# Nanobody variants against a Brassicaceae MATH domain-containing protein

Target: MGLEFRAKNQHLRTACMNVLLSLIETLCQSPQELSEEDLVEADNALAYMKDAGFKVDWLKKKLEEVK

Starting nanobody (both chains numbered sequentially): QVQLQESGGGLVQAGGSLTLSCAVSGLSISDIDTGWFRQAPGKEREFVAAIDDDGGSTYYTDSVKGRFTISRDNAKNTVFLQMNSLKPEDTAVYYCAATVVLYDDGYFDDDNALYWGQGTQVTVSS

Modelled complex:
């Protein structure tokens, strides 16, 4: 349970980290480049990440400021 | 363009003290967890200390407890590592890192780091 669970959890975290890096970069540099579709996808991704234990509330706030 | 920039490294005698700084730009240190890692010659990079996003919880690897203190200054958007009672085995390149996932026991997996600094050399002579 420990090592195998961490390996599965780590894979999920890597995928989430890639999404987070892209979103942070866009929100910090060029938030106007986010389409309506991008905003929906970001909301869904952030909701999933929050349920998985990621500290993303500050990003949710930034995303709402763009809308 | 999130950047982490370490400073404060140098050469110090055993028993001495150094303060490392990690200046963060591009995001607020109150939104993320931050920490320090170090890599000694011929060894894998290891966790040293972490501070969570609210600044209330700090974590340390056993070999530095009681000697190192992590802290931050939100106004300067800077994280610090105060290193006291330095030993030759503390010799390493020290890296600042940021994450959005810090485990309940303070485990900061270096695979979970979003951003890394360039590193600053600390050399402790005997």
């Amino acid at each position: 349970m420990g090592l195998e669970f961490r390996a599965k959890n780590q894979h999920l975290r890597t995928a989430c980290m890639n999404v987070l890096l892209s979103l942070i970069e866009t929100l910090c540099q060029s938030p106007q480049e986010l389409s309506e579709e991008d905003l929906v996808e970001a909301d869904n991704a952030l909701a999933y990440m929050k349920d998985a234990g990621f500290k993303v509330d500050w990003l949710k706030k930034k995303l709402e400021e763009v809308k | 363009q999130v950047q982490l920039q370490e400073s404060g490294g140098g050469l110090v005698q055993a028993g001495g003290s150094l303060t490392l700084s990690c200046a963060v730009s591009g995001l607020s240190i109150s939104d993320i967890d931050t920490g320090w890692f170090r890599q000694a010659p011929g060894k894998e990079r290891e966790f040293v200390a972490a501070i969570d996003d609210d600044g209330g919880s700090t974590y340390y690897t056993d070999s530095v407890k009681g000697r190192f203190t992590i802290s931050r200054d939100n106004a300067k958007n800077t994280v610090f590592l105060q290193m006291n009672s330095l030993k030759p085995e503390d010799t390493a390149v020290y890296y600042c890192a940021a994450t959005v996932v810090l485990y309940d026991d303070g485990y900061f997996d270096d695979d979970n780091a979003l951003y890394w600094g360039q590193g600053t050399q600390v050399t402790v002579s005997s």

All structures and outcomes reported here were computed by prediction rather than measured.

## Variant 1

The predicted binding outlook for D52Y, D53E, V100Y and L114S was negative. In the starting baseline, Asp52 and Asp53 in CDR2 had respectively grazed and salt-bridged target Lys55. In CDR3, Val100 had shared a backbone hydrogen bond with that lysine, and Leu114 had rested on target Met17 and Leu21. Serine offers little to such a hydrophobic patch, but the variant could not be placed reliably, so the cause stayed open.

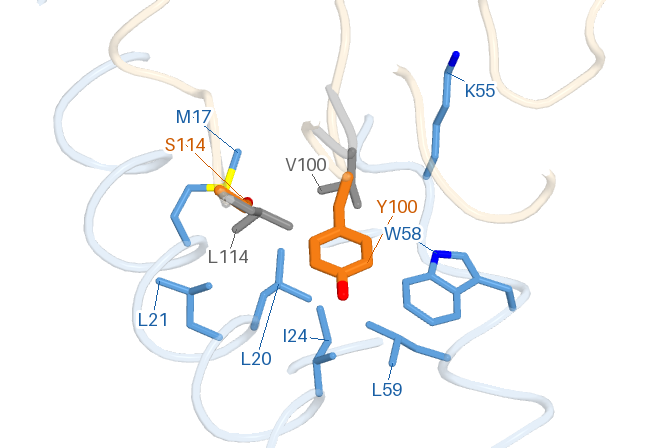
V100Y and L114S overlaid on the earlier pose near target Met17, Leu21 and Lys55, with old side chains gray, new ones orange and target residues blue. Only one of the repeated predictions is pictured each time, with dashes for its possible hydrogen bonds; the description keeps to bonds found in a majority of the models.

## Variant 2

In a word, the prediction for D31T, D52T, V100L and Y107E was worse. Asp31 in CDR1 had contacted target Trp58, partly through a backbone hydrogen bond, and Tyr107 in CDR3 had leaned on target Arg6. Both changed together with two neighbours of target Lys55, and no dependable pose emerged to separate their effects.

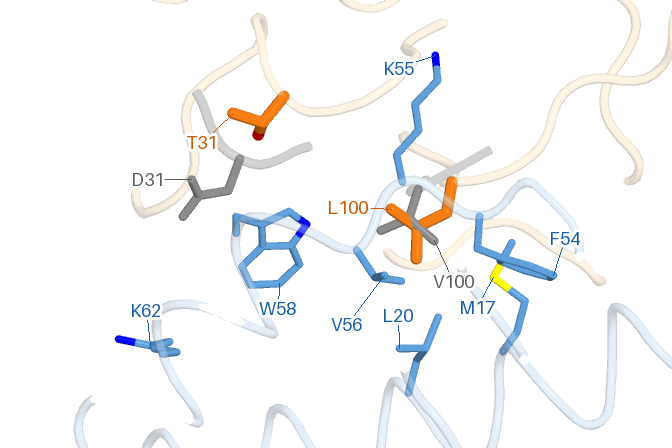
V100L and D31T with target Met17, Lys55 and Trp58.

## Variant 3

As a variant of the baseline, L114F was predicted to be a weaker binder. Phenylalanine kept the hydrophobic character facing target Met17 and Leu21, yet the binding geometry became uncertain. The larger, stiffer ring may have been hard to accommodate in this background.

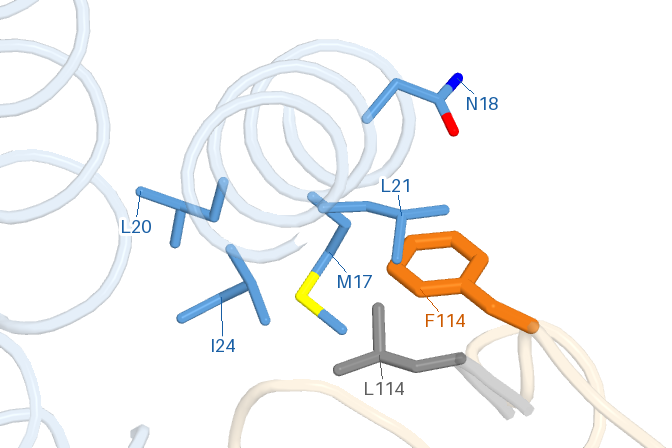
L114F beside target Met17, Asn18 and Leu21.

## Variant 4

D31I, D33E, D53E and Y107E gave a worse predicted binder. Asp33 in CDR1 and Asp53 had both formed salt bridges with target Lys55. Glutamate keeps the charge but reaches farther, possibly spoiling that geometry. The residues against target Trp58 and Arg6 changed too, and no reliable pose resulted.

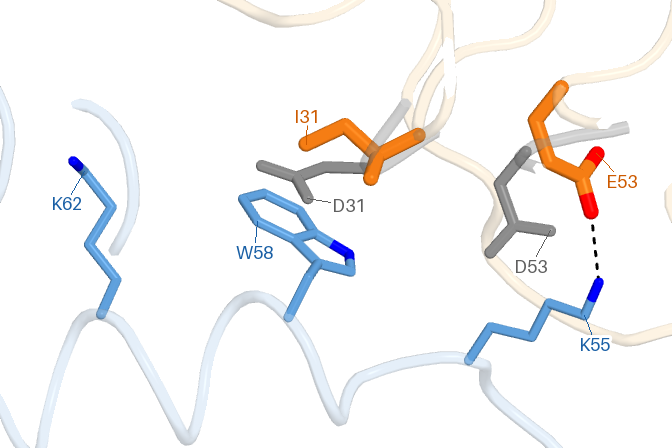
D31I and D53E near target Lys55, Trp58 and Lys62.

## Variant 5

The binder with D53N, L102I, N112D and Y115F was a stronger predicted hit than the baseline, and all four mutations were carried forward.

In CDR3, Asn112 had only brushed target Arg13 and Met17. Asp112 lay against both and against target Phe54, with its new negative charge salt-bridging Arg13. Ile102 made a backbone hydrogen bond with target Lys55, which leucine had scarcely reached, and Phe115 kept tyrosine's contact with target Leu21. Neutral Asn53 left Lys55 for target Trp58.

The pose shifted. Binder Asp52 took up a salt bridge to Lys55 as Asp33 lost its own, Asp31 left Trp58, and Val100 settled on target Leu20 and Leu21. The added charge pair and hydrophobic packing plausibly helped, though no mutation could be credited alone.

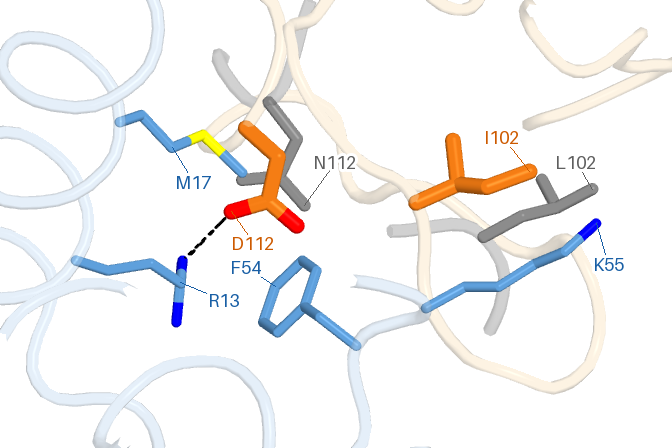
N112D and L102I with target Arg13, Met17, Phe54 and Lys55.

## Variant 6

For D104E, Y107L, D111L and D112E, the predicted outlook was negative. In CDR3, Asp104 had hydrogen-bonded to the backbone of target Gly53 and Lys55, Asp111 had touched target Gln10, and Tyr107 had no stable partner. Lengthening Asp104 and Asp112 may have disturbed closely spaced polar contacts, but the pose was too uncertain to tell.

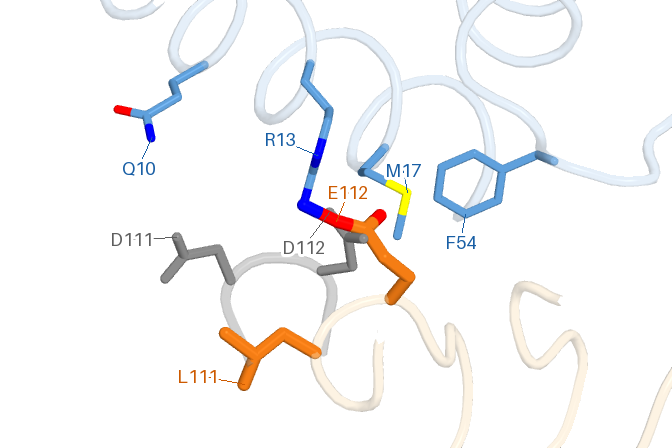
D112E and D111L near target Gln10, Arg13 and Met17.

## Variant 7

The prediction for D104E, D105S, D112A and L114I came out much worse, with no trustworthy pose. Alanine at 112 could not pair with target Arg13, a plausible cost. The variant also lengthened Asp104, neutralized Asp105 at the edge of target Arg6, and reshaped the side chain on target Met17 and Leu21.

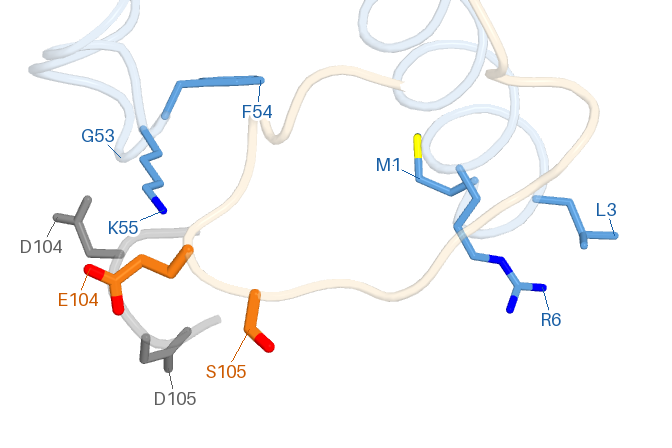
D104E and D105S near target Arg6, Gly53 and Lys55.

## Variant 8

With N53W, Y107F, D112Q and F115L, the baseline became a far weaker predicted binder that could not be placed reliably. Glutamine, like alanine, lacked the charge for target Arg13. Added bulk beside target Trp58 and the loss of the ring on target Leu21 could also have contributed.

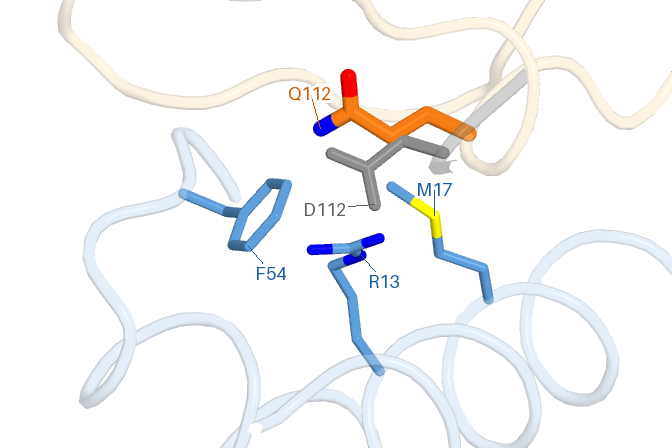
D112Q with target Arg13, Met17 and Phe54.

## Variant 9

L114N produced a much worse predicted binder, with no settled pose. Asparagine is close to leucine in size but polar, and target Met17 and Leu21 offer its amide no side-chain hydrogen bonds. This single mutation suggested that the position needed a nonpolar residue.

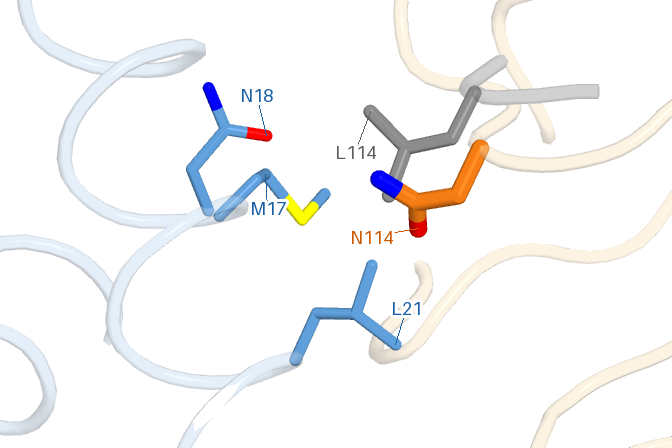
L114N beside target Met17, Asn18 and Leu21.

## Variant 10

The binder carrying N53L, V100M, V101L and D105V was a weaker predicted hit than the baseline. The pose moved, and Leu53 met target Lys55 instead of Trp58. Met100 kept target Leu20, exchanged Leu21 for Ile24 and Trp58, and bonded to the Lys55 backbone. In CDR3, Leu101 retained target Met17 and Phe54 but lost Val56, while Val105 found no lasting partner.

CDR1 gained packing, but the binder lost the Asp52 salt bridge, the Ile102 backbone bond and the Tyr103 contact with Phe54. Those losses may have outweighed the gains.

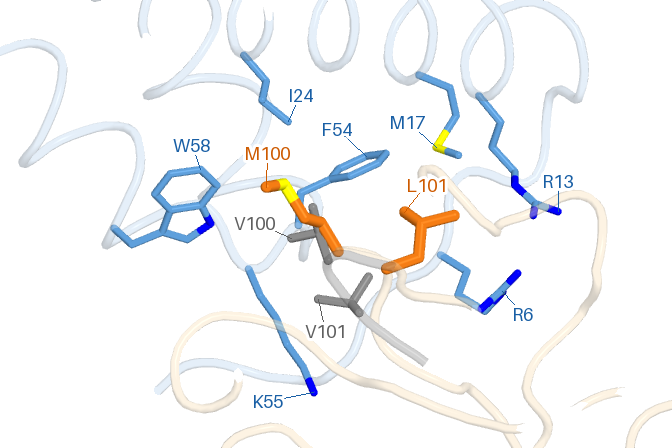
V100M and V101L near target Met17, Ile24, Phe54 and Trp58, with the old binder overlaid on the new pose.

## Variant 11

The predicted outlook for I102L, Y107H, L114F and F115W was positive, and this set became the baseline. Phe114 covered target Met17 and Leu21 and also reached Asn18, while Trp115 stayed on Leu21. The restored Leu102 kept the backbone bond to target Lys55 and packed against it. His107, like tyrosine, made no persistent contact. Binder Val101 lost its packing on target Val56, as did Asp112 on Arg13.

Broader aromatic cover of the target helix may have helped. However, L114F alone had fared worse in variant 3, so any benefit apparently depended on the surrounding residues or the shifted pose.

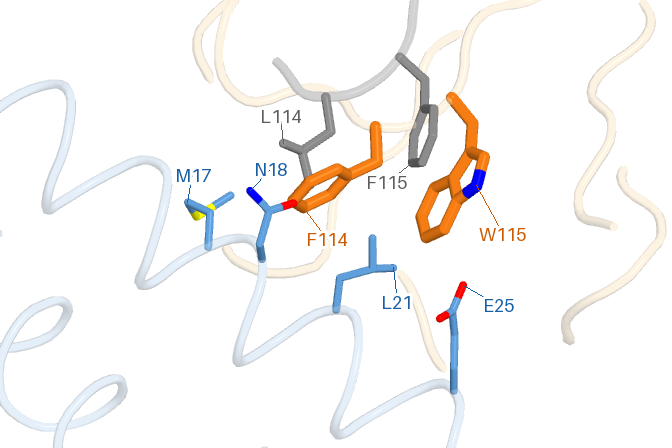
L114F and F115W against target Met17, Asn18, Leu21 and Glu25.

## Variant 12

T99I was, in short, predicted to be much worse. Thr99 in CDR3 had only skimmed target Met17, and the variant gave no reliable pose, so the contacts did not explain the drop. Threonine's smaller size or its hydroxyl may have supported the loop's shape.

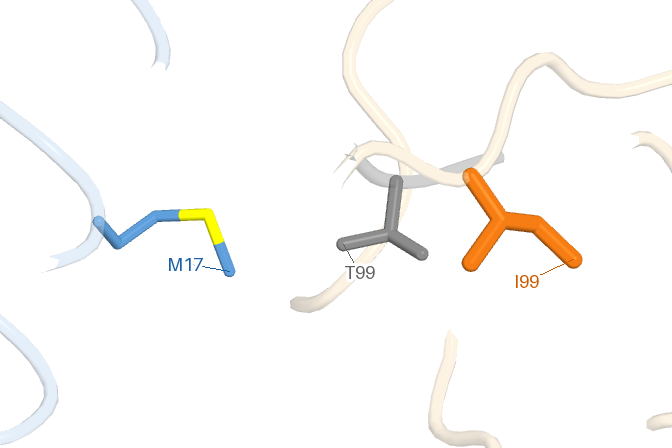
T99I near target Met17.

## Variant 13

Relative to the baseline, the variant with L27V, S57T, T99K and F114M was predicted to bind far more weakly. Leu27 in CDR1 had rested on target Cys28, and Ser57 in CDR2 had grazed target Lys55. The placement was uncertain, but a larger residue at 99 and the loss of the ring over target Met17, Asn18 and Leu21 were both plausible costs.

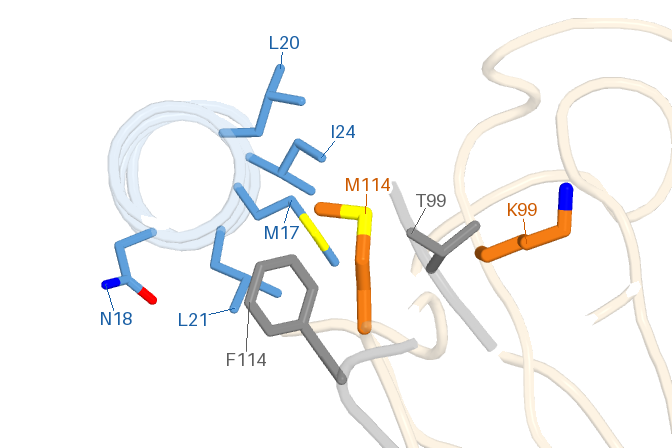
F114M and T99K near target Met17, Asn18 and Leu21.

## Variant 14

D31N, S57D, Y103M and F114V made a much worse predicted binder. Residue 31 moved from target Cys28 to Trp58, and Asp57 gained a salt bridge to target Lys55. Met103 packed on target Arg13, Gly53 and Phe54 but lacked tyrosine's hydrogen bond to Arg13. The smaller Val114 no longer reached target Asn18, and binder Asp112 lost target Met17, although Val100 gained it. The new charge pair apparently could not offset the missing hydrogen bond and aromatic packing.

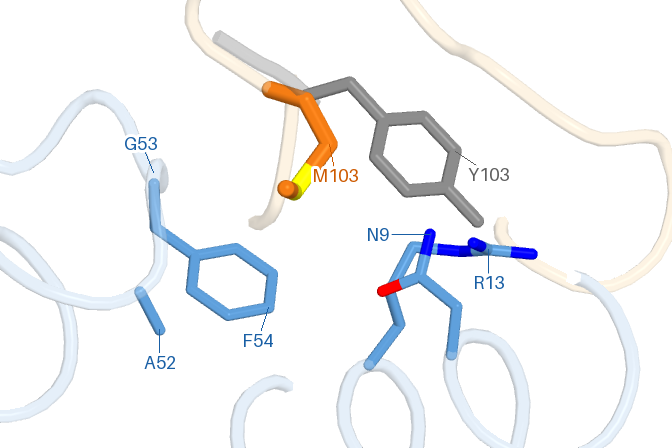
Y103M near target Arg13, Gly53 and Phe54, with the old binder overlaid on the new pose.

## Variant 15

The binder with S57I, V100A, V101I and L102E was a far weaker predicted hit. Ala100 bonded to the backbone of target Lys55 but gave up valine's packing on target Leu20, Leu21 and Ile24. Glu102 still touched Lys55, but its backbone bond moved to target Gly53. Ile101 kept target Met17 and Phe54, and Ile57 had no regular partner.

In the shifted pose, the binder lost its Cys28 contacts and the Asp52 salt bridge, while picking up target Trp58, Leu20 and Ile24 through other residues. Shrinking Val100 may have unseated the loop, though that mutation was not isolated.

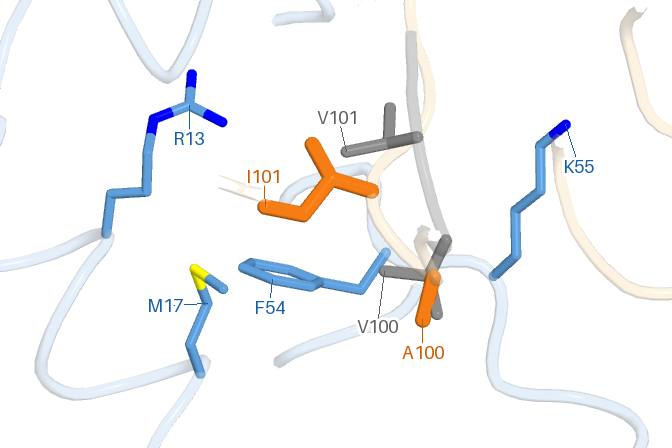
V101I and V100A near target Met17, Phe54 and Lys55, with the old binder overlaid on the new pose.

## Variant 16

For D31E, V101I, Y103V and D109E, the predicted outlook was strongly negative, and no dependable pose was found. Valine could not reproduce the hydrogen bond from Tyr103 to target Arg13, and Asp109 in CDR3, which had salt-bridged the same arginine, was lengthened. Disrupting both partners may have mattered, though the residues on target Cys28, Met17 and Phe54 also changed.

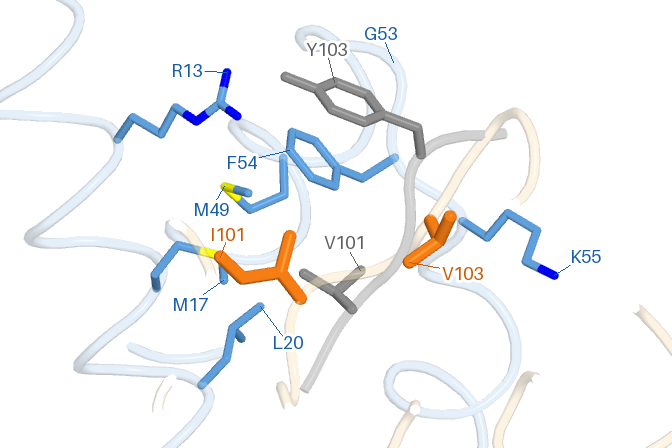
V101I and Y103V overlaid on the earlier pose near target Arg13, Met17 and Phe54.

## Variant 17

The one-word prediction for V101I alone was better, and the mutation was kept. Valine had touched target Met17 and Phe54, whereas isoleucine also reached Leu20, Met49, Lys55, Val56 and Leu59. Binder Asp104 gained a hydrogen bond to the Lys55 backbone as well. The extra carbon seemed to fill a largely hydrophobic pocket between the target's helices and loop. This suggested that the accompanying mutations had driven the losses in variants 15 and 16.

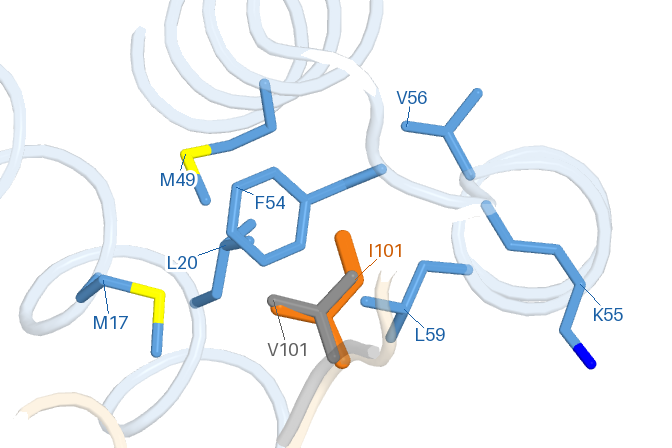
V101I among target Met17, Leu20, Met49, Phe54, Val56 and Leu59.

## Variant 18

As a variant of the baseline, V100L, L102M, Y103M and F114S gave a far weaker predicted binder with no reliable placement. It altered residues facing target Ile24 and Lys55, removed the hydroxyl that bonded to target Arg13, and put a small polar group over target Met17 and Leu21. The last two changes echoed earlier losses, but their shares were unknown.

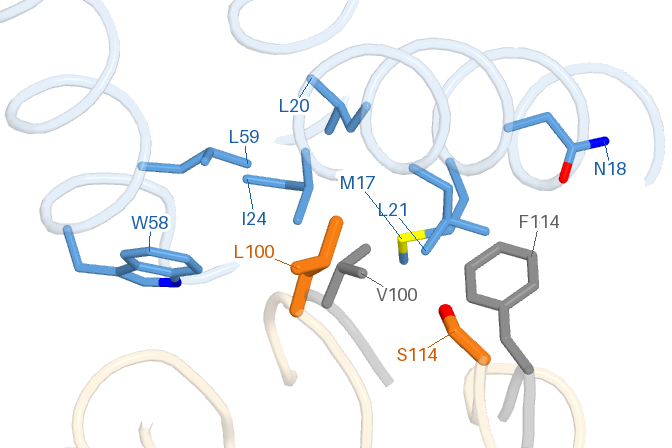
V100L and F114S near target Met17, Leu20, Leu21 and Ile24.

## The final design

Variant 17 was the best overall, with a confidently modelled interface and much better predicted binding than the start. It carried D53N, V101I, Y107H, N112D, L114F and Y115W.

Final sequence: QVQLQESGGGLVQAGGSLTLSCAVSGLSISDIDTGWFRQAPGKEREFVAAIDNDGGSTYYTDSVKGRFTISRDNAKNTVFLQMNSLKPEDTAVYYCAATVILYDDGHFDDDDAFWWGQGTQVTVSS

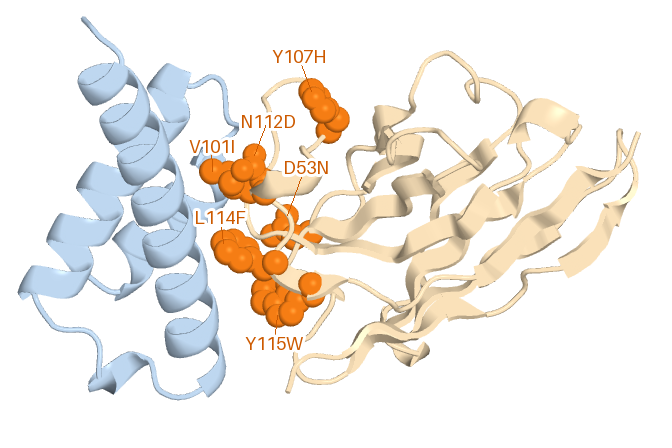
The final complex, with the target pale blue, the binder pale orange and side chains that differ from the start as orange spheres.

## What the predictions favored

The predictions favored a hydrophobic CDR3 face. Ile101, the only gain traced to a single mutation, occupied the pocket lined by target Met17, Leu20, Met49, Phe54, Val56 and Leu59. Val100 covered target Leu20, Leu21 and Ile24, with Phe114 and Trp115 also on Leu21, although those rings were favored only in combination with other mutations.

Polar contacts framed this core. Target Arg13 was met by the Tyr103 hydroxyl and the short acids Asp109 and Asp112. The target's Gly53–Lys55 loop offered backbone bonds to binder Leu102 and Asp104, and Lys55 paired with binder Asp52. At the edges, binder Leu27 and Asp31 touched target Cys28, and Asn53 touched target Trp58.

The clearest changes to avoid were asparagine at binder position 114 and isoleucine at 99, each much worse on its own. Replacing Val100, Tyr103 or Asp112, or lengthening interface aspartates to glutamate, was also disfavored, but only ever within sets of mutations.